# A nanobody against the quinol monooxygenase YgiN

The starting design was a 112-residue nanobody directed at YgiN from *Gallaecimonas pentaromativorans*.

Target: MHEELAVVATIVAEQGFEAEVLAALKAVELKTQDEDGCLYYHLYRDSADSTRLVMLERWRDQAALDAHIAAAPFQALAQALEGKAQLQVTTLSREP

Starting nanobody: EVQLVESGGGLVQAGGSLRLSCVASGITISNRILAWYRQPPGNERDWVATIFESGTKYADSVKGRFTVSRDNAKNTLYLQMNSLEPEDTATYYCWDLNNNIWGQGTLVTVSS

In silico complex, binder last:
Amino acid sequence: MHEELAVVATIVAEQGFEAEVLAALKAVELKTQDEDGCLYYHLYRDSADSTRLVMLERWRDQAALDAHIAAAPFQALAQALEGKAQLQVTTLSREP
Amino acid sequence: EVQLVESGGGLVQAGGSLRLSCVASGITISNRILAWYRQPPGNERDWVATIFESGTKYADSVKGRFTVSRDNAKNTLYLQMNSLEPEDTATYYCWDLNNNIWGQGTLVTVSS
Repeated sequence: MHEELAVVATIVAEQGFEAEVLAALKAVELKTQDEDGCLYYHLYRDSADSTRLVMLERWRDQAALDAHIAAAPFQALAQALEGKAQLQVTTLSREP
Repeated sequence: EVQLVESGGGLVQAGGSLRLSCVASGITISNRILAWYRQPPGNERDWVATIFESGTKYADSVKGRFTVSRDNAKNTLYLQMNSLEPEDTATYYCWDLNNNIWGQGTLVTVSS
């Protein structure tokens, strides 16, 4: 049984890196739109905490998400954010 | 207090094998997406492999030679490196995707 997955990725830039982090996230947002199995991939800012960015994602199945994480755009993002942002990623299954 | 500590690096001849360890503290590794990266001297950090809950993916340059595994009882991620080539010379890092935490790295030198 294949179920769609949701992902919540929370990003908080370190002081001084806010613009660079935002630009990197917007670039990956754009590149990810055409990846196989990407159903939704959009960057949001927390309306109650402007320092917190959130990528909301929906993926067709686990294989699509795993492929995204192993793909060059995401790997480059992870590298670019090292030392410049705190990133937390939570993968969710829909509650039946 | 979340820490990843790599070890097991060293000097090895081409064709040889080496096993790297990444010991985690402050987190439990069993449900985490963890990765190995490497940084060759004077170059950018390159992706090596990622272990997911359900499987592992490898960079093309290491497929068939490197194997990632985890030991949940020891809270440790492993990288078994076989058929080593001089091009594998790098500082190897483990990475916890969920918390964006990197280890400090362990140096592997492959001599010809």

All structures and outcomes here were computed, and no affinity was measured. Residues are numbered sequentially along each chain, without an antibody numbering scheme.

The nanobody lay across a helical stretch of the target and a neighbouring strand. Its I33 (CDR1), F52 and K57 (CDR2) together covered target D66, I69 and A70. In CDR3, W95 and L97 met target F74, while N98, N99 and N100 followed the strand along target L87 to V89. The framework contributed W47, W102 and R45, the last forming a salt bridge with target E82. This design was the first reference, and a variant replaced the reference only when predicted to bind better.

## Trial 1: K57R

Binder K57 rested against target D66 and A70. The swap to arginine was predicted to preserve affinity, so the reference stood. Arginine added contact with target A67 and a hydrogen bond to the backbone of target A63, apparently worth little at a site where water may compete.

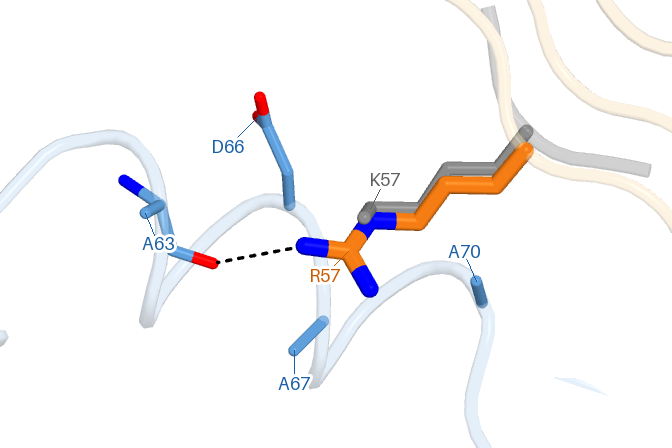
K57R beside target A63, D66, A67 and A70, with the old side chain gray, the new one orange and target residues blue. Throughout, dashed lines are the polar contacts of just the one model drawn; the description keeps to bonds found in a majority of the models.

## Trial 2: S54G

S54, in CDR2, only grazed target Q62 and D66. The computed verdict on glycine was a large loss of affinity, with no reliable pose. Such faint contacts do not explain this, although glycine may have loosened the loop.

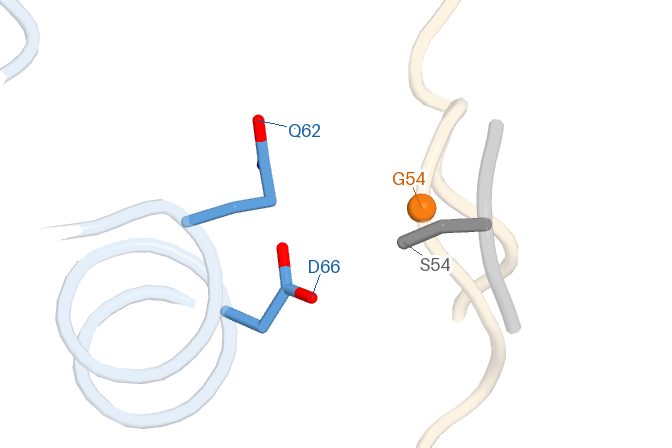
S54G with target Q62 and D66.

## Trial 3: K57Y and N99H

Binder K57 touched target D66 and A70, and binder N99 hydrogen-bonded to target Q88. The model estimated that tyrosine and histidine in their places sharply diminished binding. The complex could not be placed with confidence, and either ring might have been responsible.

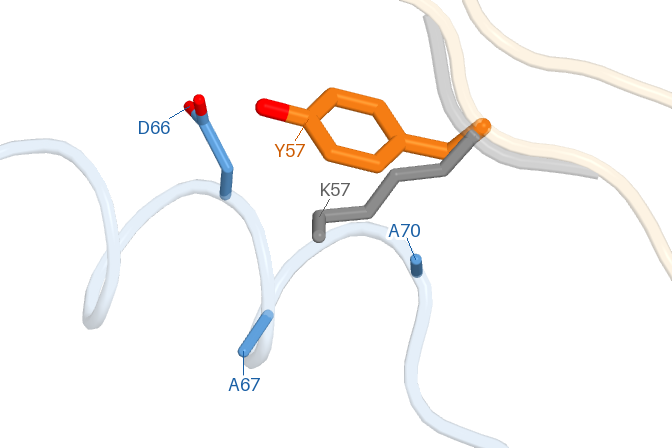
K57Y, overlaid on the earlier design's pose, with target D66, A67 and A70.

## Trial 4: N98Q

Binder N98 hydrogen-bonded to the backbone of target V89 through both its main chain and its side chain. The longer glutamine was predicted to leave affinity about the same and was not kept. The main-chain bond survived and the side-chain bond went, perhaps offset by a new one between binder E44 and target Q79.

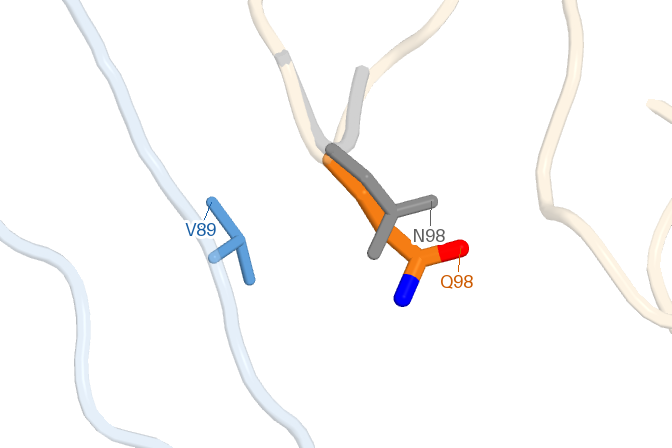
N98Q with target V89.

## Trial 5: F52L and N99P

Binder F52 lay against target D66 and I69, while binder N99 bonded to target Q88. The calculation pointed to a gain in affinity for leucine and proline, and this variant became the reference.

L52 kept the same partners, and P99 merely brushed target L87. Binder Y37, E53 and S54 gained contacts with target Q79, Q62 and D66, respectively. Binder K57 left target D66, and binder N98 and N100 each lost a hydrogen bond to the target backbone. Proline may have stiffened CDR3 usefully, but this trial alone could not separate the swaps.

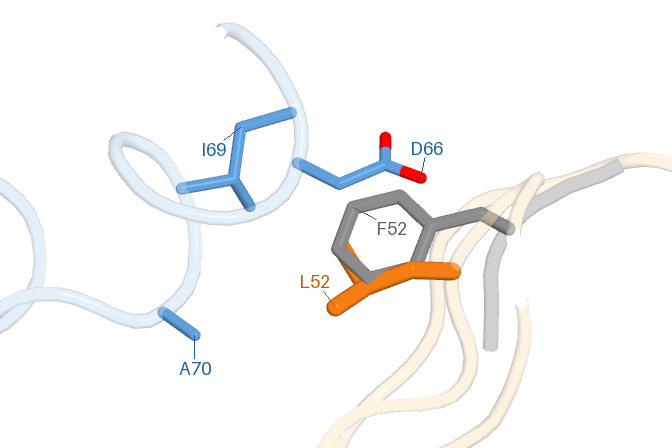
F52L with target D66, I69 and A70.

## Trial 6: N98Y and N100M

Binder N98 now touched target Q88 and V89, bonding to the latter's backbone, and binder N100 leaned on target L87. By the model's estimate, tyrosine and methionine greatly weakened binding. No dependable pose emerged; the strand may have had too little room for one or both larger side chains.

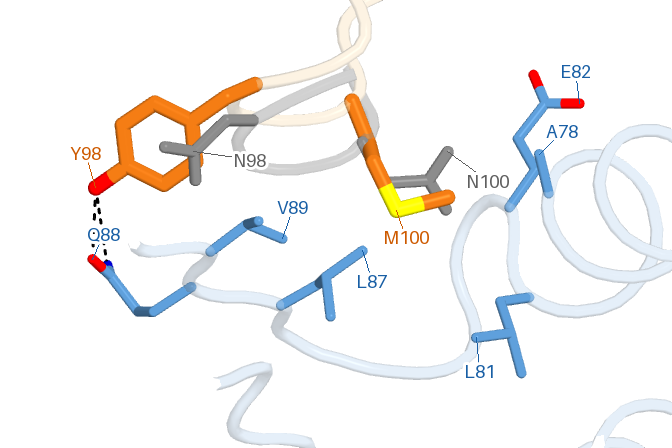
N98Y and N100M with target A78, L81, E82, L87, Q88 and V89.

## Trial 7: W95M

W95, in CDR3, sat against target F74 and A78. Compared with the reference, methionine was predicted to reduce affinity severely. The binding geometry became uncertain, suggesting that a slim, flexible chain could not replace the broad indole on this nonpolar helix face.

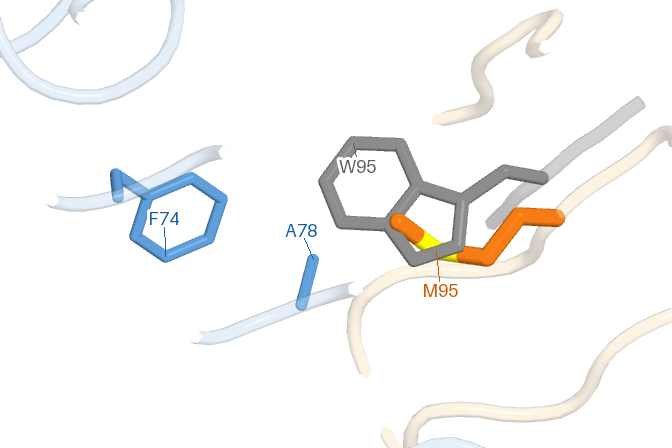
W95M with target F74 and A78.

## Trial 8: L52F

Binder L52 contacted target D66 and I69, and this swap restored the original phenylalanine. The computed verdict was a gain in affinity, making this the reference.

F52 met the same residues, possibly covering them more fully. Binder K57 regained target D66, the recently gained contacts of binder E53 and S54 disappeared, and binder L97 left target V89. The design now differed from the start only by N99P, which pointed to proline as the source of the earlier gain.

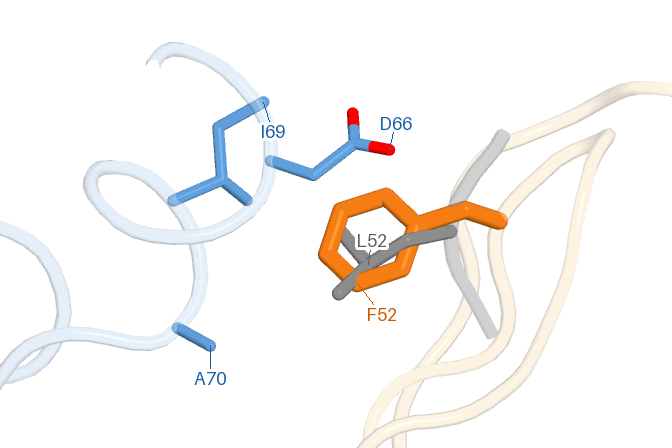
L52F with target D66, I69 and A70.

## Trial 9: K57F and N100F

Binder K57 spanned target D66, A67 and A70. Binder N100 touched target L87 and bonded to the backbone of target A78. The model estimated that two phenylalanines diminished binding.

F57 lost target D66, while F100 gave up the hydrogen bond and lay against target A78, L81 and L87. Framework contacts also shifted around target Q79 and E82. The added nonpolar contact may not have repaid the lost charge or hydrogen bond.

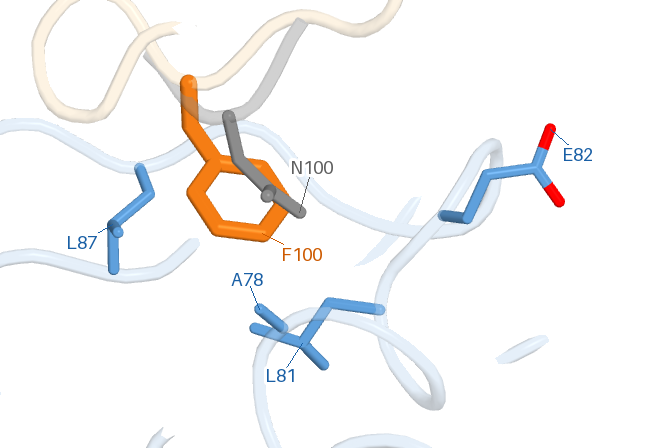
N100F with target A78, L81, E82 and L87.

## Trial 10: I33T

I33, in CDR1, rested on target I69. Threonine was predicted to preserve affinity and was not carried forward. It scarcely reached that isoleucine, but binder W95 now did, and binder R45 and W102 gained hydrogen bonds to target Q79 and A78. These adjustments may have compensated for the smaller side chain.

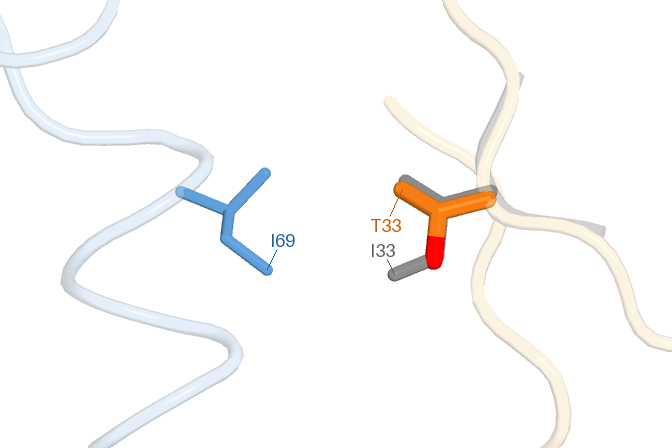
I33T with target I69.

## Trial 11: L97G and P99V

In CDR3, L97 pressed on target F74, and P99 skimmed target Q86 and L87. The calculation indicated a loss of affinity for glycine and valine.

G97 no longer reached target F74, and both new residues only grazed the strand. Binder N98 traded its side-chain contacts with target V89 for a main-chain bond. Lost nonpolar contact, a more flexible loop or both could account for the decline.

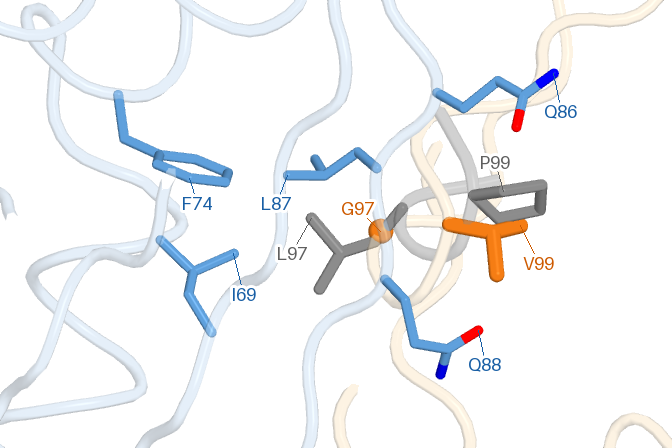
L97G and P99V with target I69, F74, Q86, L87 and Q88.

## Trial 12: W95F and N98F

Binder W95 covered target F74 and A78, and binder N98 engaged target Q88 and V89. With phenylalanine at both positions, modelled binding fell steeply and no convincing pose remained. The smaller ring at 95 may have covered too little helix, while the ring at 98 could not make asparagine's hydrogen bond.

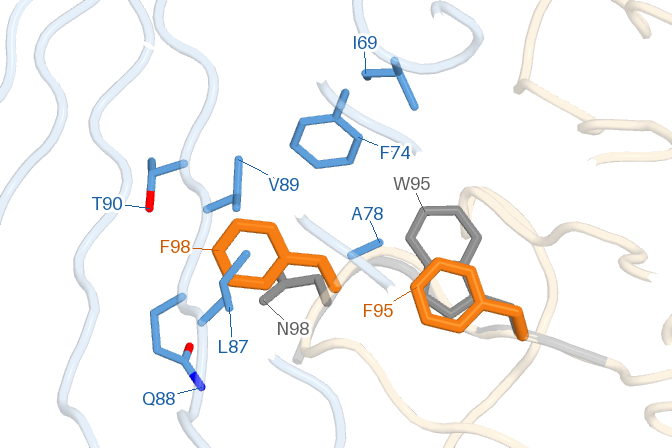
W95F and N98F, overlaid on the earlier design's pose, with target I69, F74, A78, L87, Q88, V89 and T90.

## Trial 13: F52I and S54N

In CDR2, F52 lay on target D66 and I69, and S54 just reached that aspartate. Isoleucine and asparagine were predicted to reduce affinity greatly. The interface was left unresolved. A β-branched residue might fit poorly at 52, but position 54 had already proved sensitive by itself.

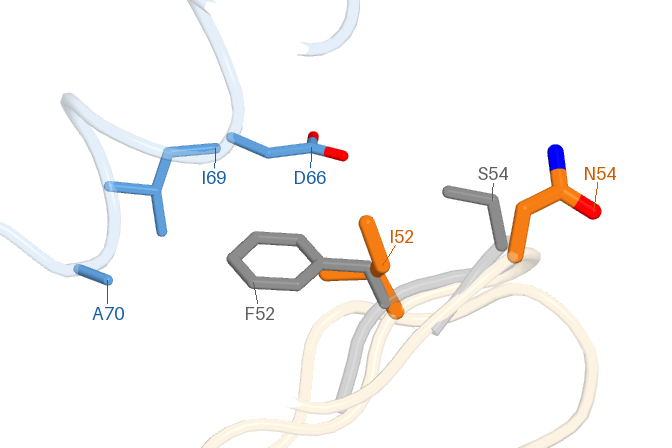
F52I and S54N, overlaid on the earlier design's pose, with target D66, I69 and A70.

## Trial 14: F52I and L97R

Binder F52 met target D66 and I69, and binder L97 met target F74. The computed verdict on isoleucine and arginine was a large loss of affinity, without a trustworthy pose. Burying a charge beside target F74 would plausibly be costly, although F52I, shared with the previous trial, might have sufficed.

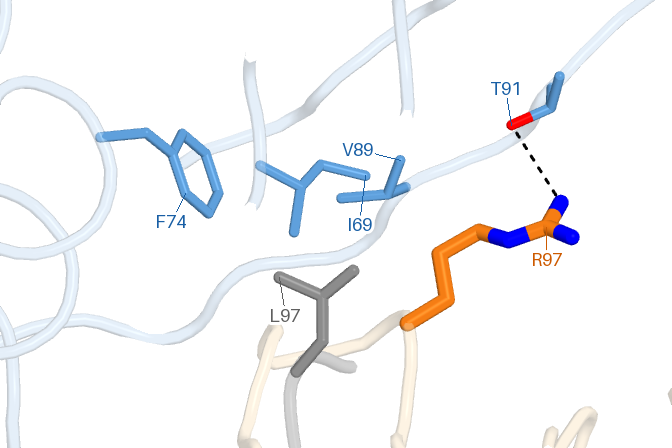
L97R with target I69, F74, V89 and T91.

## Trial 15: K57R and L97Y

Binder K57 lay across target D66, A67 and A70, while binder L97 rested on target F74 alone. The model estimated that arginine and tyrosine boosted binding greatly, and the variant became the reference.

Y97 bridged target I69, F74 and V89, whereas R57 kept only target A67. Binder W95 gained target I69, and binder R45 and W102 added hydrogen bonds to target Q79 and A78. Since K57R had been neutral in the starting design, a tyrosine filling the space between helices and strand seemed the likelier cause, though it was never tested alone.

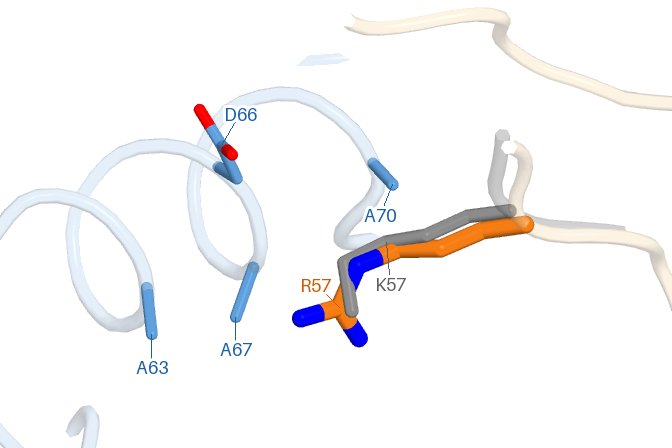
K57R with target A63, D66, A67 and A70.

## Trial 16: Y97W

Binder Y97 contacted target I69, F74 and V89. Compared with the reference, tryptophan was predicted to reduce affinity sharply. It touched the same residues, so the contacts alone do not explain the loss; the larger indole may have fitted the space poorly.

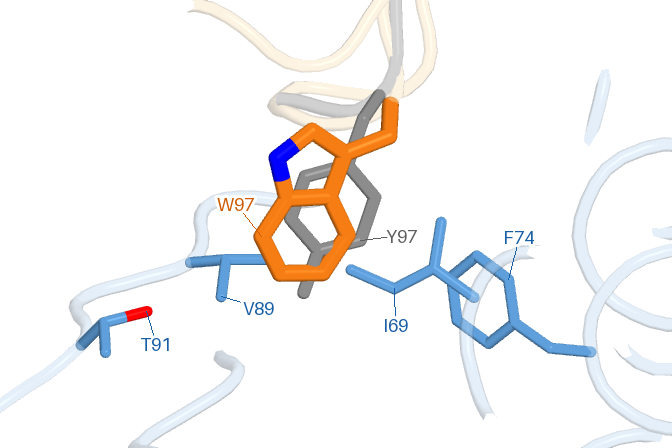
Y97W with target I69, F74, V89 and T91.

## The final design: K57R, L97Y and N99P

The best design came from trial 15. It had a confidently modelled interface and was predicted to bind far better than the start.

Final nanobody: EVQLVESGGGLVQAGGSLRLSCVASGITISNRILAWYRQPPGNERDWVATIFESGTRYADSVKGRFTVSRDNAKNTLYLQMNSLEPEDTATYYCWDYNPNIWGQGTLVTVSS

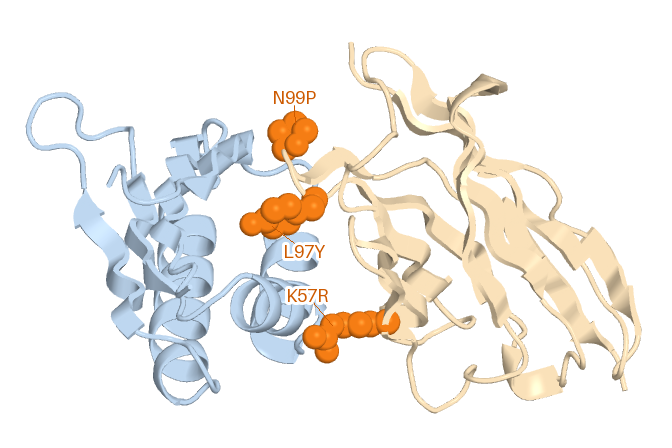
The whole final complex, with the target pale blue, the binder pale orange and side chains that differ from the start as orange spheres.

## What this target wants from a binder

The predictions favored well-fitted aromatic side chains over the nonpolar surface formed by target I69, F74, A78 and V89. On the binder, that meant phenylalanine over leucine at 52, tryptophan over methionine at 95, and tyrosine over the larger tryptophan at 97.

Around this core, they favored serine at binder position 54, proline at 99, and asparagines at 98 and 100, which hydrogen-bonded to the target backbone. Glutamine was tolerated at 98, threonine at 33, and either lysine or arginine at 57. Framework R45, W47 and W102 stayed in the interface but were never varied.

The clearest swaps to avoid were S54G, W95M and Y97W, each predicted to be very costly alone. Aromatics at binder positions 57 or 98, isoleucine at 52, glycine or arginine at 97, and large nonpolar residues at 100 were also disfavored, but only in paired swaps, so their individual costs remained uncertain.